Shaping a nanobody against a HicB antitoxin

A surface that mixes greasy side chains with acids poses a double problem. A binder gains by covering the nonpolar atoms, but any carboxylate it shields from water needs a new hydrogen bond partner or a countercharge. The target here, a bacterial HicB family antitoxin from a type II toxin-antitoxin system, presented such a site, with methionine and isoleucine lying among glutamates. All structures and outcomes below were computed with a model, and none was measured.

The target sequence was: MRYKYTAKYTKIPSGYMGQIIEWQEVITEGKSLRECRFLLEDALNEMILAYQQQGKTIPLNDEDIIETLSIEVA

The starting nanobody (VHH) sequence was: EVQLVESGGGVVQPGGSLRLSCVASRITISDRMMAWYRQTPGNQRDWLATIMSSGYTTYADSVKGRFTVSRDNAKNTVYLQMNSLRPEDTALYYCRDKSDRYWGQGTLVTVSS

The predicted pose of the binder on its target:
């Protein structure tokens, strides 16, 4: 089964904080963006497996689309 | 054995404030992510706030702007300042070490008119 989630990364003094938008308690921090991403993916996978084993309802993506627009003004 | 002991709960009127404390023993919290949760009877624990080892904080939408998490590493303690309390904030409040997944015993907050 494939789950789709949205990750948000925020630069912090110690590196980066990563959080899953659809499952906000899934949070990690890392010294680099690459490290933070790996740790967040590991945390998310472990949370999914734990909820599956406990029969709990896994939070799902609402199919939101997040887009960054680049606008040049004169 | 590792212990997290919450305190500061009590009965308060709507609009009031409380400050919760979570004192850790047998672990040092300075390099750990610490979090607050709450639980009402018959429901799963709800995440409220997390404070990173760096001091960076993040909050659930339901408490953002009203609750503030902080830490005092010298006292091995995490705090939750709760302002503008509402009846729906009535719950058992738990502290958690998210790095090793230890839980506290809980402190009861009752917001009653």
């Amino acid at each position: 089964m494939r789950y789709k989630y949205t990750a948000k990364y925020t630069k912090i003094p110690s590196g980066y904080m990563g959080q899953i938008i659809e499952w906000q308690e899934v949070i990690t921090e890392g010294k680099s963006l690459r490290e933070c991403r790996f740790l967040l993916e590991d945390a998310l996978n472990e949370m999914i497996l734990a909820y599956q084993q406990q029969g709990k309802t896994i939070p799902l993506n609402d199919e939101d689309i997040i887009e960054t627009l680049s606008i040049e003004v004169a | 054995e590792v212990q997290l002991v919450e305190s500061g709960g009590g009965v308060v009127q709507p609009g009031g404030s409380l400050r919760l404390s979570c004192v850790a023993s047998r672990i040092t919290i300075s390099d750990r992510m610490m979090a607050w949760y709450r639980q009402t009877p018959g429901n799963q624990r709800d995440w409220l706030a997390t404070i990173m080892s760096s001091g960076y904080t993040t909050y659930a939408d339901s408490v953002k702007g009203r609750f503030t998490v902080s830490r005092d590493n010298a006292k091995n303690t995490v705090y939750l300042q709760m302002n503008s309390l509402r009846p729906e904030d009535t719950a058992l409040y738990y502290c958690r070490d998210k790095s090793d997944r230890y839980w506290g015993q809980g402190t009861l907050v009752t917001v009653s008119s």

Residues were numbered sequentially along each chain, without an antibody numbering scheme. At the start, the binder's CDR2 lay against target strands: Thr50 touched target Ile27, Met52 covered target Met17, Ile27 and Glu29, and Ser53 hydrogen bonded to that glutamate through backbone and side chain. Tyr56, also in CDR2, rested on target Ile12 and Met17, and Met33 in CDR1 met target Thr28. In the framework, Trp47 lay against target Gln24, Glu25 and Ile27, and Tyr37 hydrogen bonded to target Glu25, whose backbone accepted a hydrogen bond from Lys98 in CDR3. Every substitution was made in the binder, on the best sequence so far, called the working design.

The first design, Ser54Asn/Arg101Glu, ranked lower than the start. In CDR2, Ser54 had only grazed target Ile12, Ser14 and Glu29, whereas Asn54 settled against Ile12. Elsewhere, binder Trp47 lost its contact with target Ile27. Position 101 in CDR3 had no lasting partner in either form. Adding negative charge near an acidic site may have hurt, but the two substitutions were not separated.

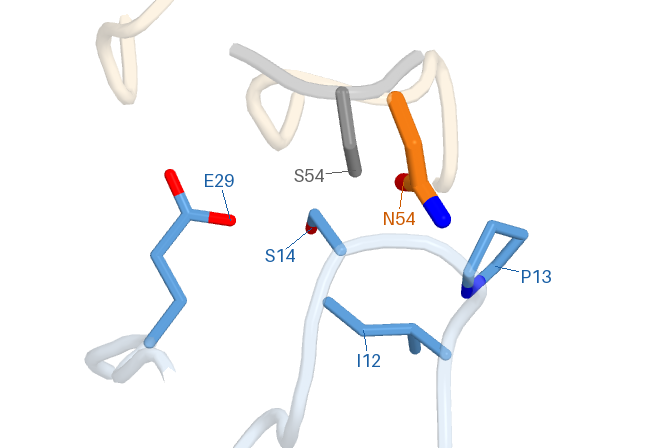
Ser54Asn, with the old side chain in gray, the new one in orange, and target Ile12, Pro13, Ser14 and Glu29 in blue. These views use one predicted model apiece and draw its polar contacts as dashes; only those that persist from model to model count as bonds in the text.

Ser54Gly/Thr58Ile came out ahead of the start in the prediction. Gly54 kept just a faint touch on target Glu29. Thr58 in CDR2 had scarcely reached target Gln19 and Ile27, while Ile58 packed against target Met17 and Ile27. Trading a hydroxyl for more hydrocarbon plausibly suited this nonpolar patch, although the glycine may also have contributed. The pair was carried forward as the working design.

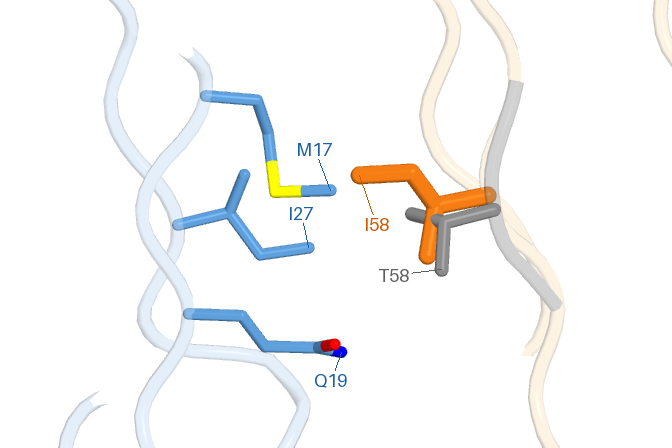
Thr58Ile beside target Met17, Gln19 and Ile27.

With Met33Asn/Ser53Gln, the modelled interaction got much weaker. In the working design, Met33 spanned target Ile27, Thr28 and Glu29, and Ser53 hydrogen bonded to Glu29. The variant could not be placed reliably, so its contacts were unknown. The shorter, polar asparagine may have given up packing, and glutamine may have been too long to reproduce the serine's geometry.

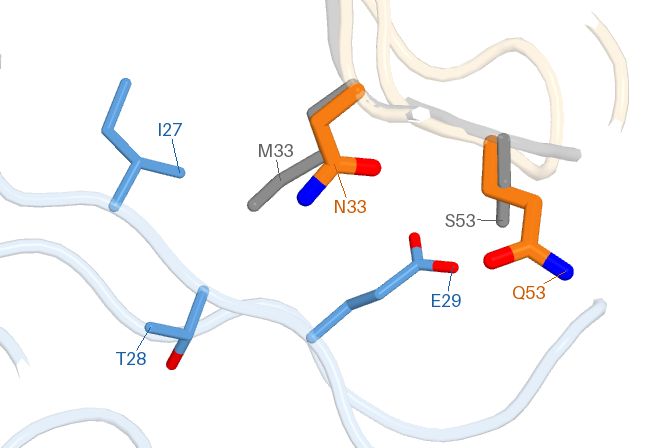
Met33Asn/Ser53Gln with target Ile27, Thr28 and Glu29.

Thr50Arg/Ser53Val/Gly54Ser/Lys98Gly ranked far lower and yielded no trustworthy complex. In the working design, Thr50 and Gly54 had only brushed target Ile27 and Glu29, respectively, and Lys98 no longer held a steady contact. Valine removed the hydroxyl that Ser53 offered to target Glu29, and arginine put a bulky charge near nonpolar Ile27. Either could have been costly.

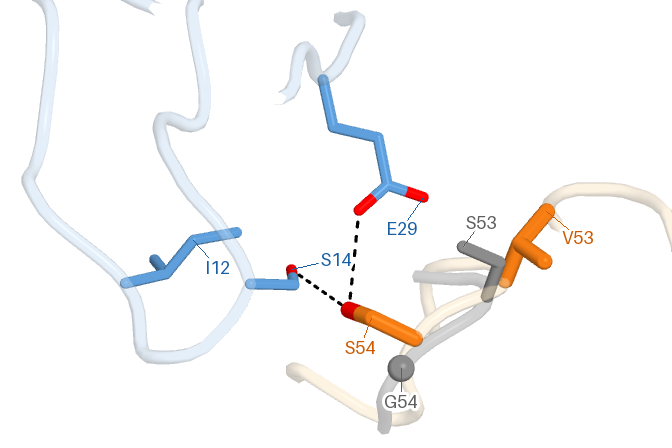
Ser53Val/Gly54Ser with target Ile12, Ser14 and Glu29.

Met33Leu/Ser53Tyr/Gly54Arg/Tyr56Arg was much less likely to bind, by the model, which found no convincing arrangement for it. Small Ser53 and Gly54, both beside target Glu29, became large, the Tyr56 ring on target Ile12 and Met17 was removed, and the side chain over target Thr28 became branched. Crowding and lost packing may have outweighed any attraction between the arginines and the target's acids.

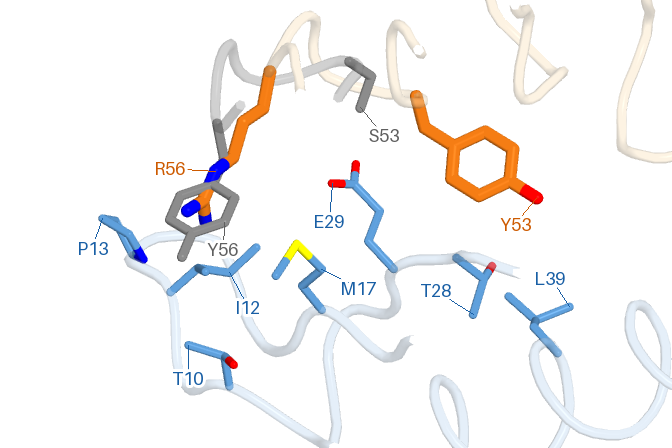
Ser53Tyr/Tyr56Arg among target residues including Ile12, Met17 and Glu29.

Met33Gln/Met52Pro/Ile58Leu fell far behind in the prediction. All three original side chains had packed against target Ile27, with Met52 and Ile58 also covering target Met17, and no dependable placement emerged once they were replaced. Glutamine added polarity, leucine moved a branch point, and proline restricted the CDR2 backbone, so the nonpolar fit could have suffered in several ways.

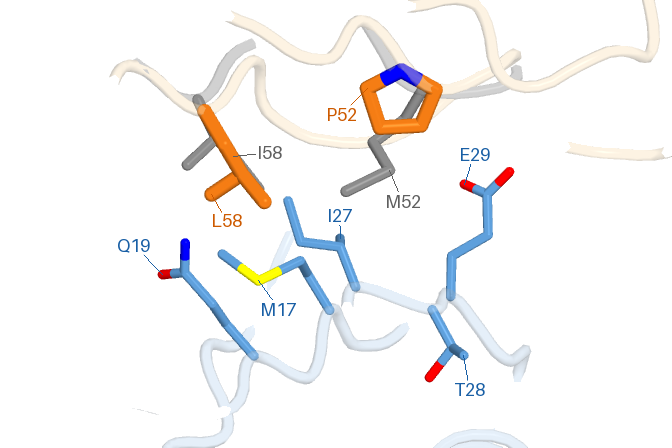
Met52Pro/Ile58Leu laid onto the earlier design's pose, near target Met17, Ile27 and Glu29.

For Met52Lys/Ile58Leu, the modelled interaction was much weaker, and the binding geometry was uncertain. Lysine might have seemed a good partner for target Glu29, but Met52 had also covered target Met17 and Ile27, where burying a charge would be expensive. Leucine could equally have spoiled the fit of binder position 58 against those same residues.

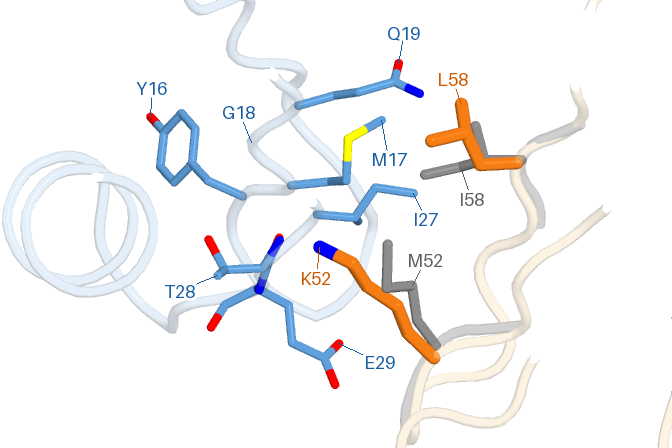
Met52Lys/Ile58Leu superimposed on the earlier design's pose, with target Met17, Gln19, Ile27 and Glu29.

Thr28Arg/Ser53Thr ranked about level with the working design. Binder position 28, in CDR1, made no persistent contact before or after. Thr53 preserved the serine's hydrogen bonding to target Glu29 and added packing against it, suggesting that a small hydroxyl residue could carry an extra methyl here. However, binder Tyr56 lost its contact with target Met17, as did binder Ile58 with target Ile27, perhaps offsetting any gain. Neither substitution was kept.

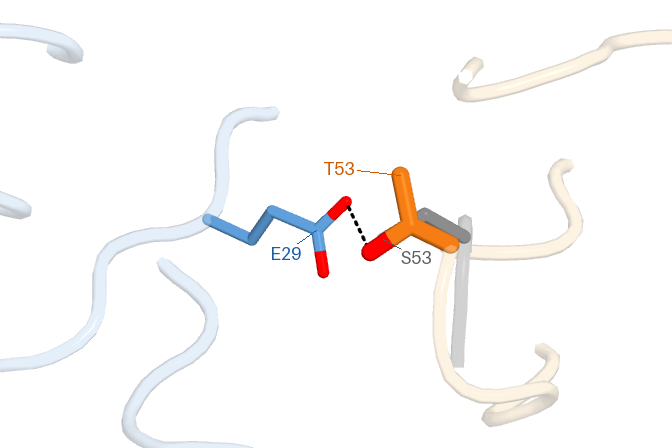
Ser53Thr next to target Glu29.

Met33Val/Thr50Ile/Tyr56Arg/Lys98Arg came out far behind in the prediction, without a credible docked structure. Thr50 and Lys98 had contributed little direct contact, so the other changes were the likelier causes. Valine, though nonpolar, lacked the reach of Met33 across target Ile27, Thr28 and Glu29, and arginine replaced an aromatic ring on target Ile12 and Met17 with a flexible, charged chain.

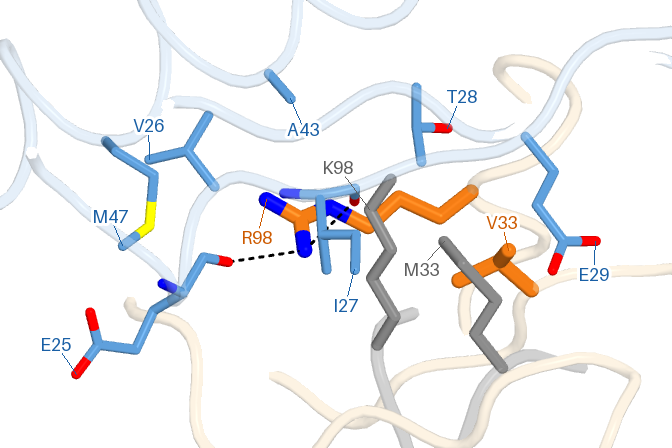
Met33Val/Lys98Arg with target residues including Glu25, Ile27, Thr28 and Glu29.

Met52Ser/Ile58Gln/Lys98Met made binding much less likely, by the model, and left the nanobody's position unresolved. Lys98 had no stable contact to lose, but Met52 and Ile58 had jointly covered target Met17 and Ile27. Making both polar, and one much smaller, probably stripped that patch of its hydrophobic partners.

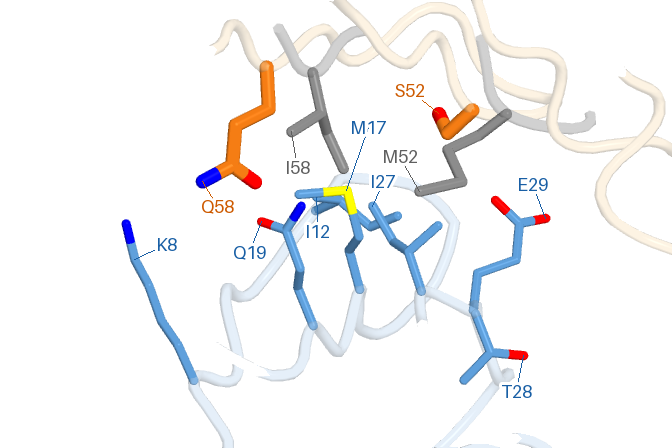
Met52Ser/Ile58Gln near target Met17, Gln19, Ile27 and Glu29.

Met33Ile/Ser53Pro/Gly54Asn ranked far lower, and its contacts could not be assigned with confidence. All three original residues had bordered target Glu29. Proline has neither a backbone NH nor a hydroxyl, so it could not donate hydrogen bonds as Ser53 had. That was a plausible cause, though branching at binder position 33 and added bulk at 54 may also have mattered.

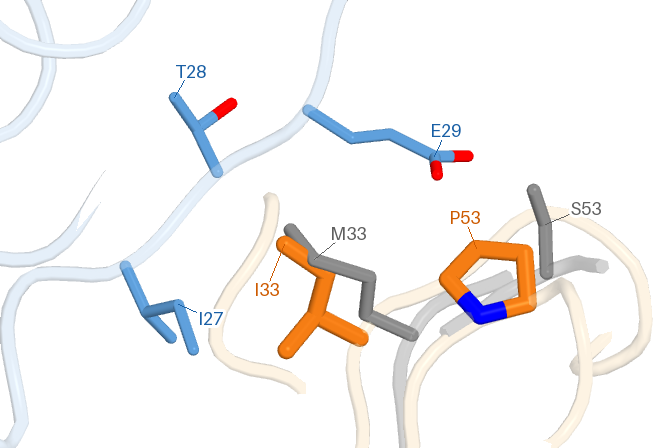
Met33Ile/Ser53Pro alongside target Ile27, Thr28 and Glu29.

Met52His/Lys98Ser greatly weakened the modelled interaction, and no well-defined complex was obtained. Since Lys98 had lacked a regular partner, suspicion fell mainly on binder position 52. A rigid, polar imidazole may have fitted poorly where flexible methionine had lain across target Met17, Ile27 and Glu29.

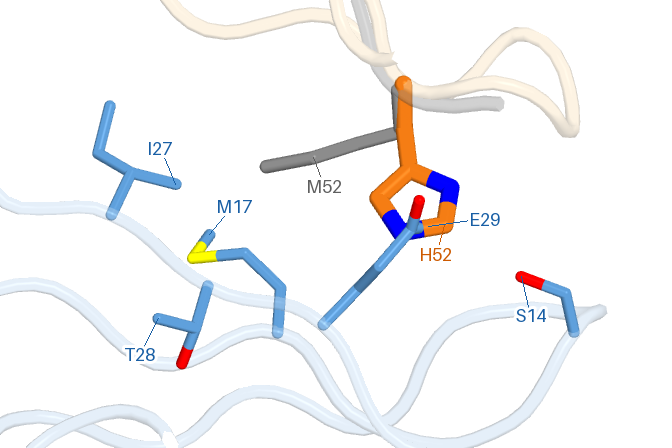
Met52His placed on the earlier design's pose, beside target Met17, Ile27 and Glu29.

Arg32Lys/Met52Leu/Lys98Met was more likely to bind, by the model. Leu52 retained packing against target Met17 and Glu29, though no longer against Ile27. Met98 lightly touched target Glu25, where the lysine had held no steady contact, and binder position 32 in CDR1 stayed uninvolved. Leucine probably preserved the hydrophobic cover without proline's backbone restriction, but the contacts did not clearly explain the gain. All three substitutions entered the working design.

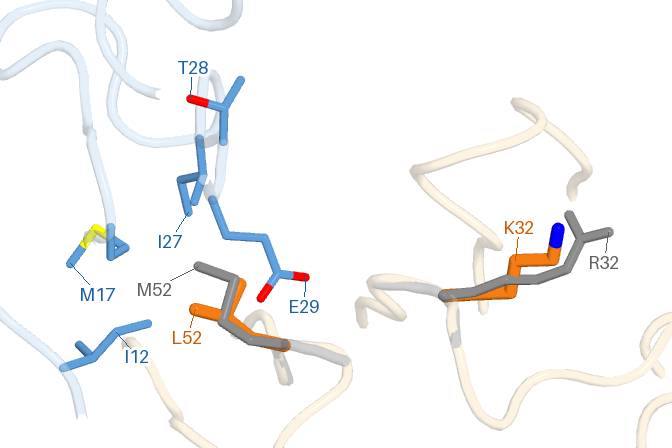
Arg32Lys/Met52Leu with target Ile12, Met17, Ile27, Thr28 and Glu29.

Leu52Pro/Ser53Val/Tyr56Ser/Ile58Leu ranked far below this new working design, and the nanobody sat differently on the target. Previously these four residues had together engaged target Ile12, Met17, Ile27 and Glu29. Now Pro52 and Leu58 lay against target Glu25, Ser56 skimmed it, and Val53 met target Ile27. The Ser53 hydrogen bonds were gone, and nonpolar side chains faced an acidic loop residue, which was probably a poor exchange.

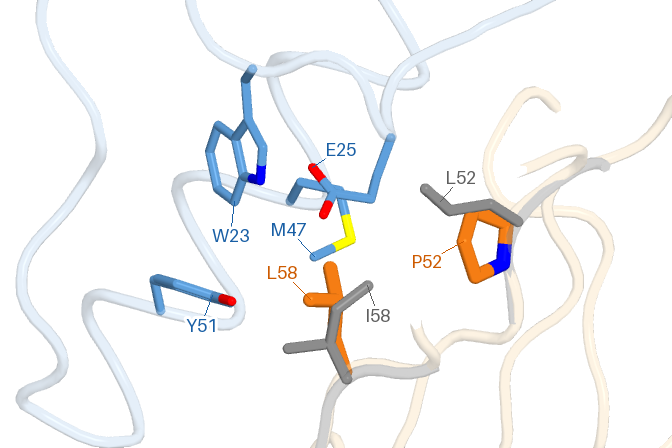
Leu52Pro/Ile58Leu, with the old binder laid onto the new pose, near target Trp23, Glu25, Met47 and Tyr51.

With Ile29Leu/Ser53Thr/Ser99Asn/Arg101Lys, the modelled interaction got stronger. Binder positions 29 in CDR1 and 99 in CDR3 had no consistent contacts in either form. Thr53 again kept the hydrogen bonds to target Glu29 and added packing. Lys101 formed a salt bridge with Glu46 on a target helix, whereas Arg101 had found no steady partner. Because Ser53Thr had earlier appeared in a design that ranked level, the salt bridge was an attractive explanation, though it was never isolated. All four substitutions were carried forward.

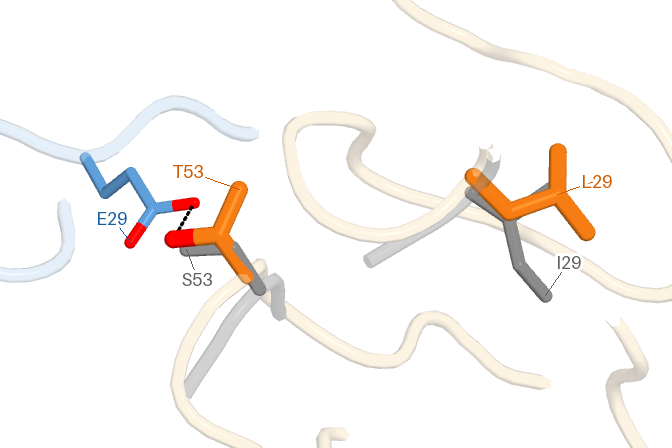
Ile29Leu/Ser53Thr in the binder, shown with target Glu29.

Leu52Arg/Thr53Leu/Gly54Asp/Tyr56Phe dropped far behind in the prediction and had no reliable binding mode. Arginine put a charge where Leu52 had covered target Met17, leucine removed the Thr53 hydroxyl that bonded to target Glu29, and aspartate brought a like charge near that glutamate. Any of these seemed more disruptive than phenylalanine, which retained the ring that had rested on target Ile12.

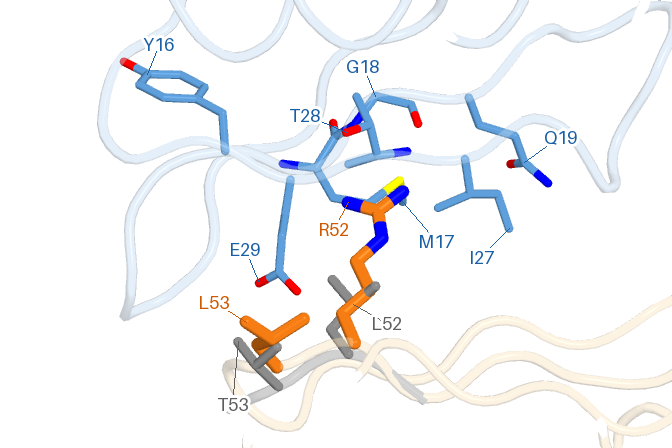
Leu52Arg/Thr53Leu overlaid on the earlier design's pose, with target Met17, Ile27 and Glu29.

The best design overall therefore carried Ile29Leu/Arg32Lys/Met52Leu/Ser53Thr/Ser54Gly/Thr58Ile/Lys98Met/Ser99Asn/Arg101Lys. It ranked far higher than the start, and its interface was predicted with confidence.

Its sequence was: EVQLVESGGGVVQPGGSLRLSCVASRITLSDKMMAWYRQTPGNQRDWLATILTGGYTIYADSVKGRFTVSRDNAKNTVYLQMNSLRPEDTALYYCRDMNDKYWGQGTLVTVSS

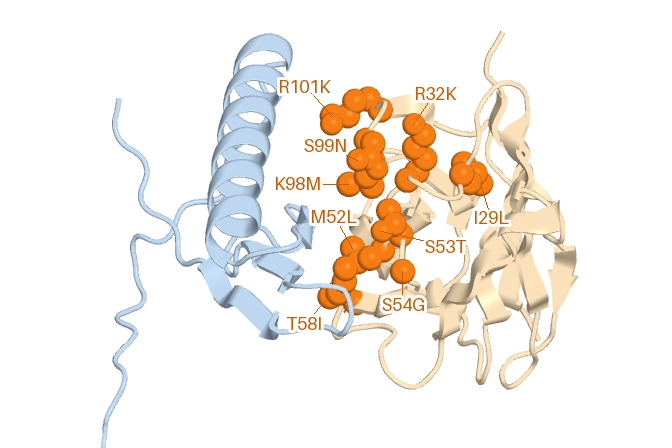
The whole final complex, with the target in pale blue, the binder in pale orange, and side chains that differ from the start as orange spheres.

Against this target, the predictions favored nonpolar cover for the exposed strands. Binder Met33 lay across target Ile27, Thr28 and Glu29, Leu52 on target Met17 and Glu29, and Ile58 on target Met17 and Ile27, with aromatic Tyr56 on the neighboring target Ile12. They also favored polar partners for the acids: a small hydroxyl residue with a free backbone NH, serine or threonine, at binder position 53 for target Glu29, and Lys101 for target Glu46. Binder Thr50 added packing on target Ile27, while framework Tyr37 and Trp47 held the region around target Glu25, although those two were never varied.

The predictions disfavored designs with charged or polar residues or proline at binder position 52, anything tried other than serine or threonine at 53, or a replacement for Met33 or Tyr56. Designs with leucine or glutamine at 58, or a charge at 54, also fell behind. Since substitutions always came in groups, these preferences were inferences, but together they pointed to keeping the hydrophobic patch closely covered and reserving hydrogen bond donors and positive charge for the glutamates around it.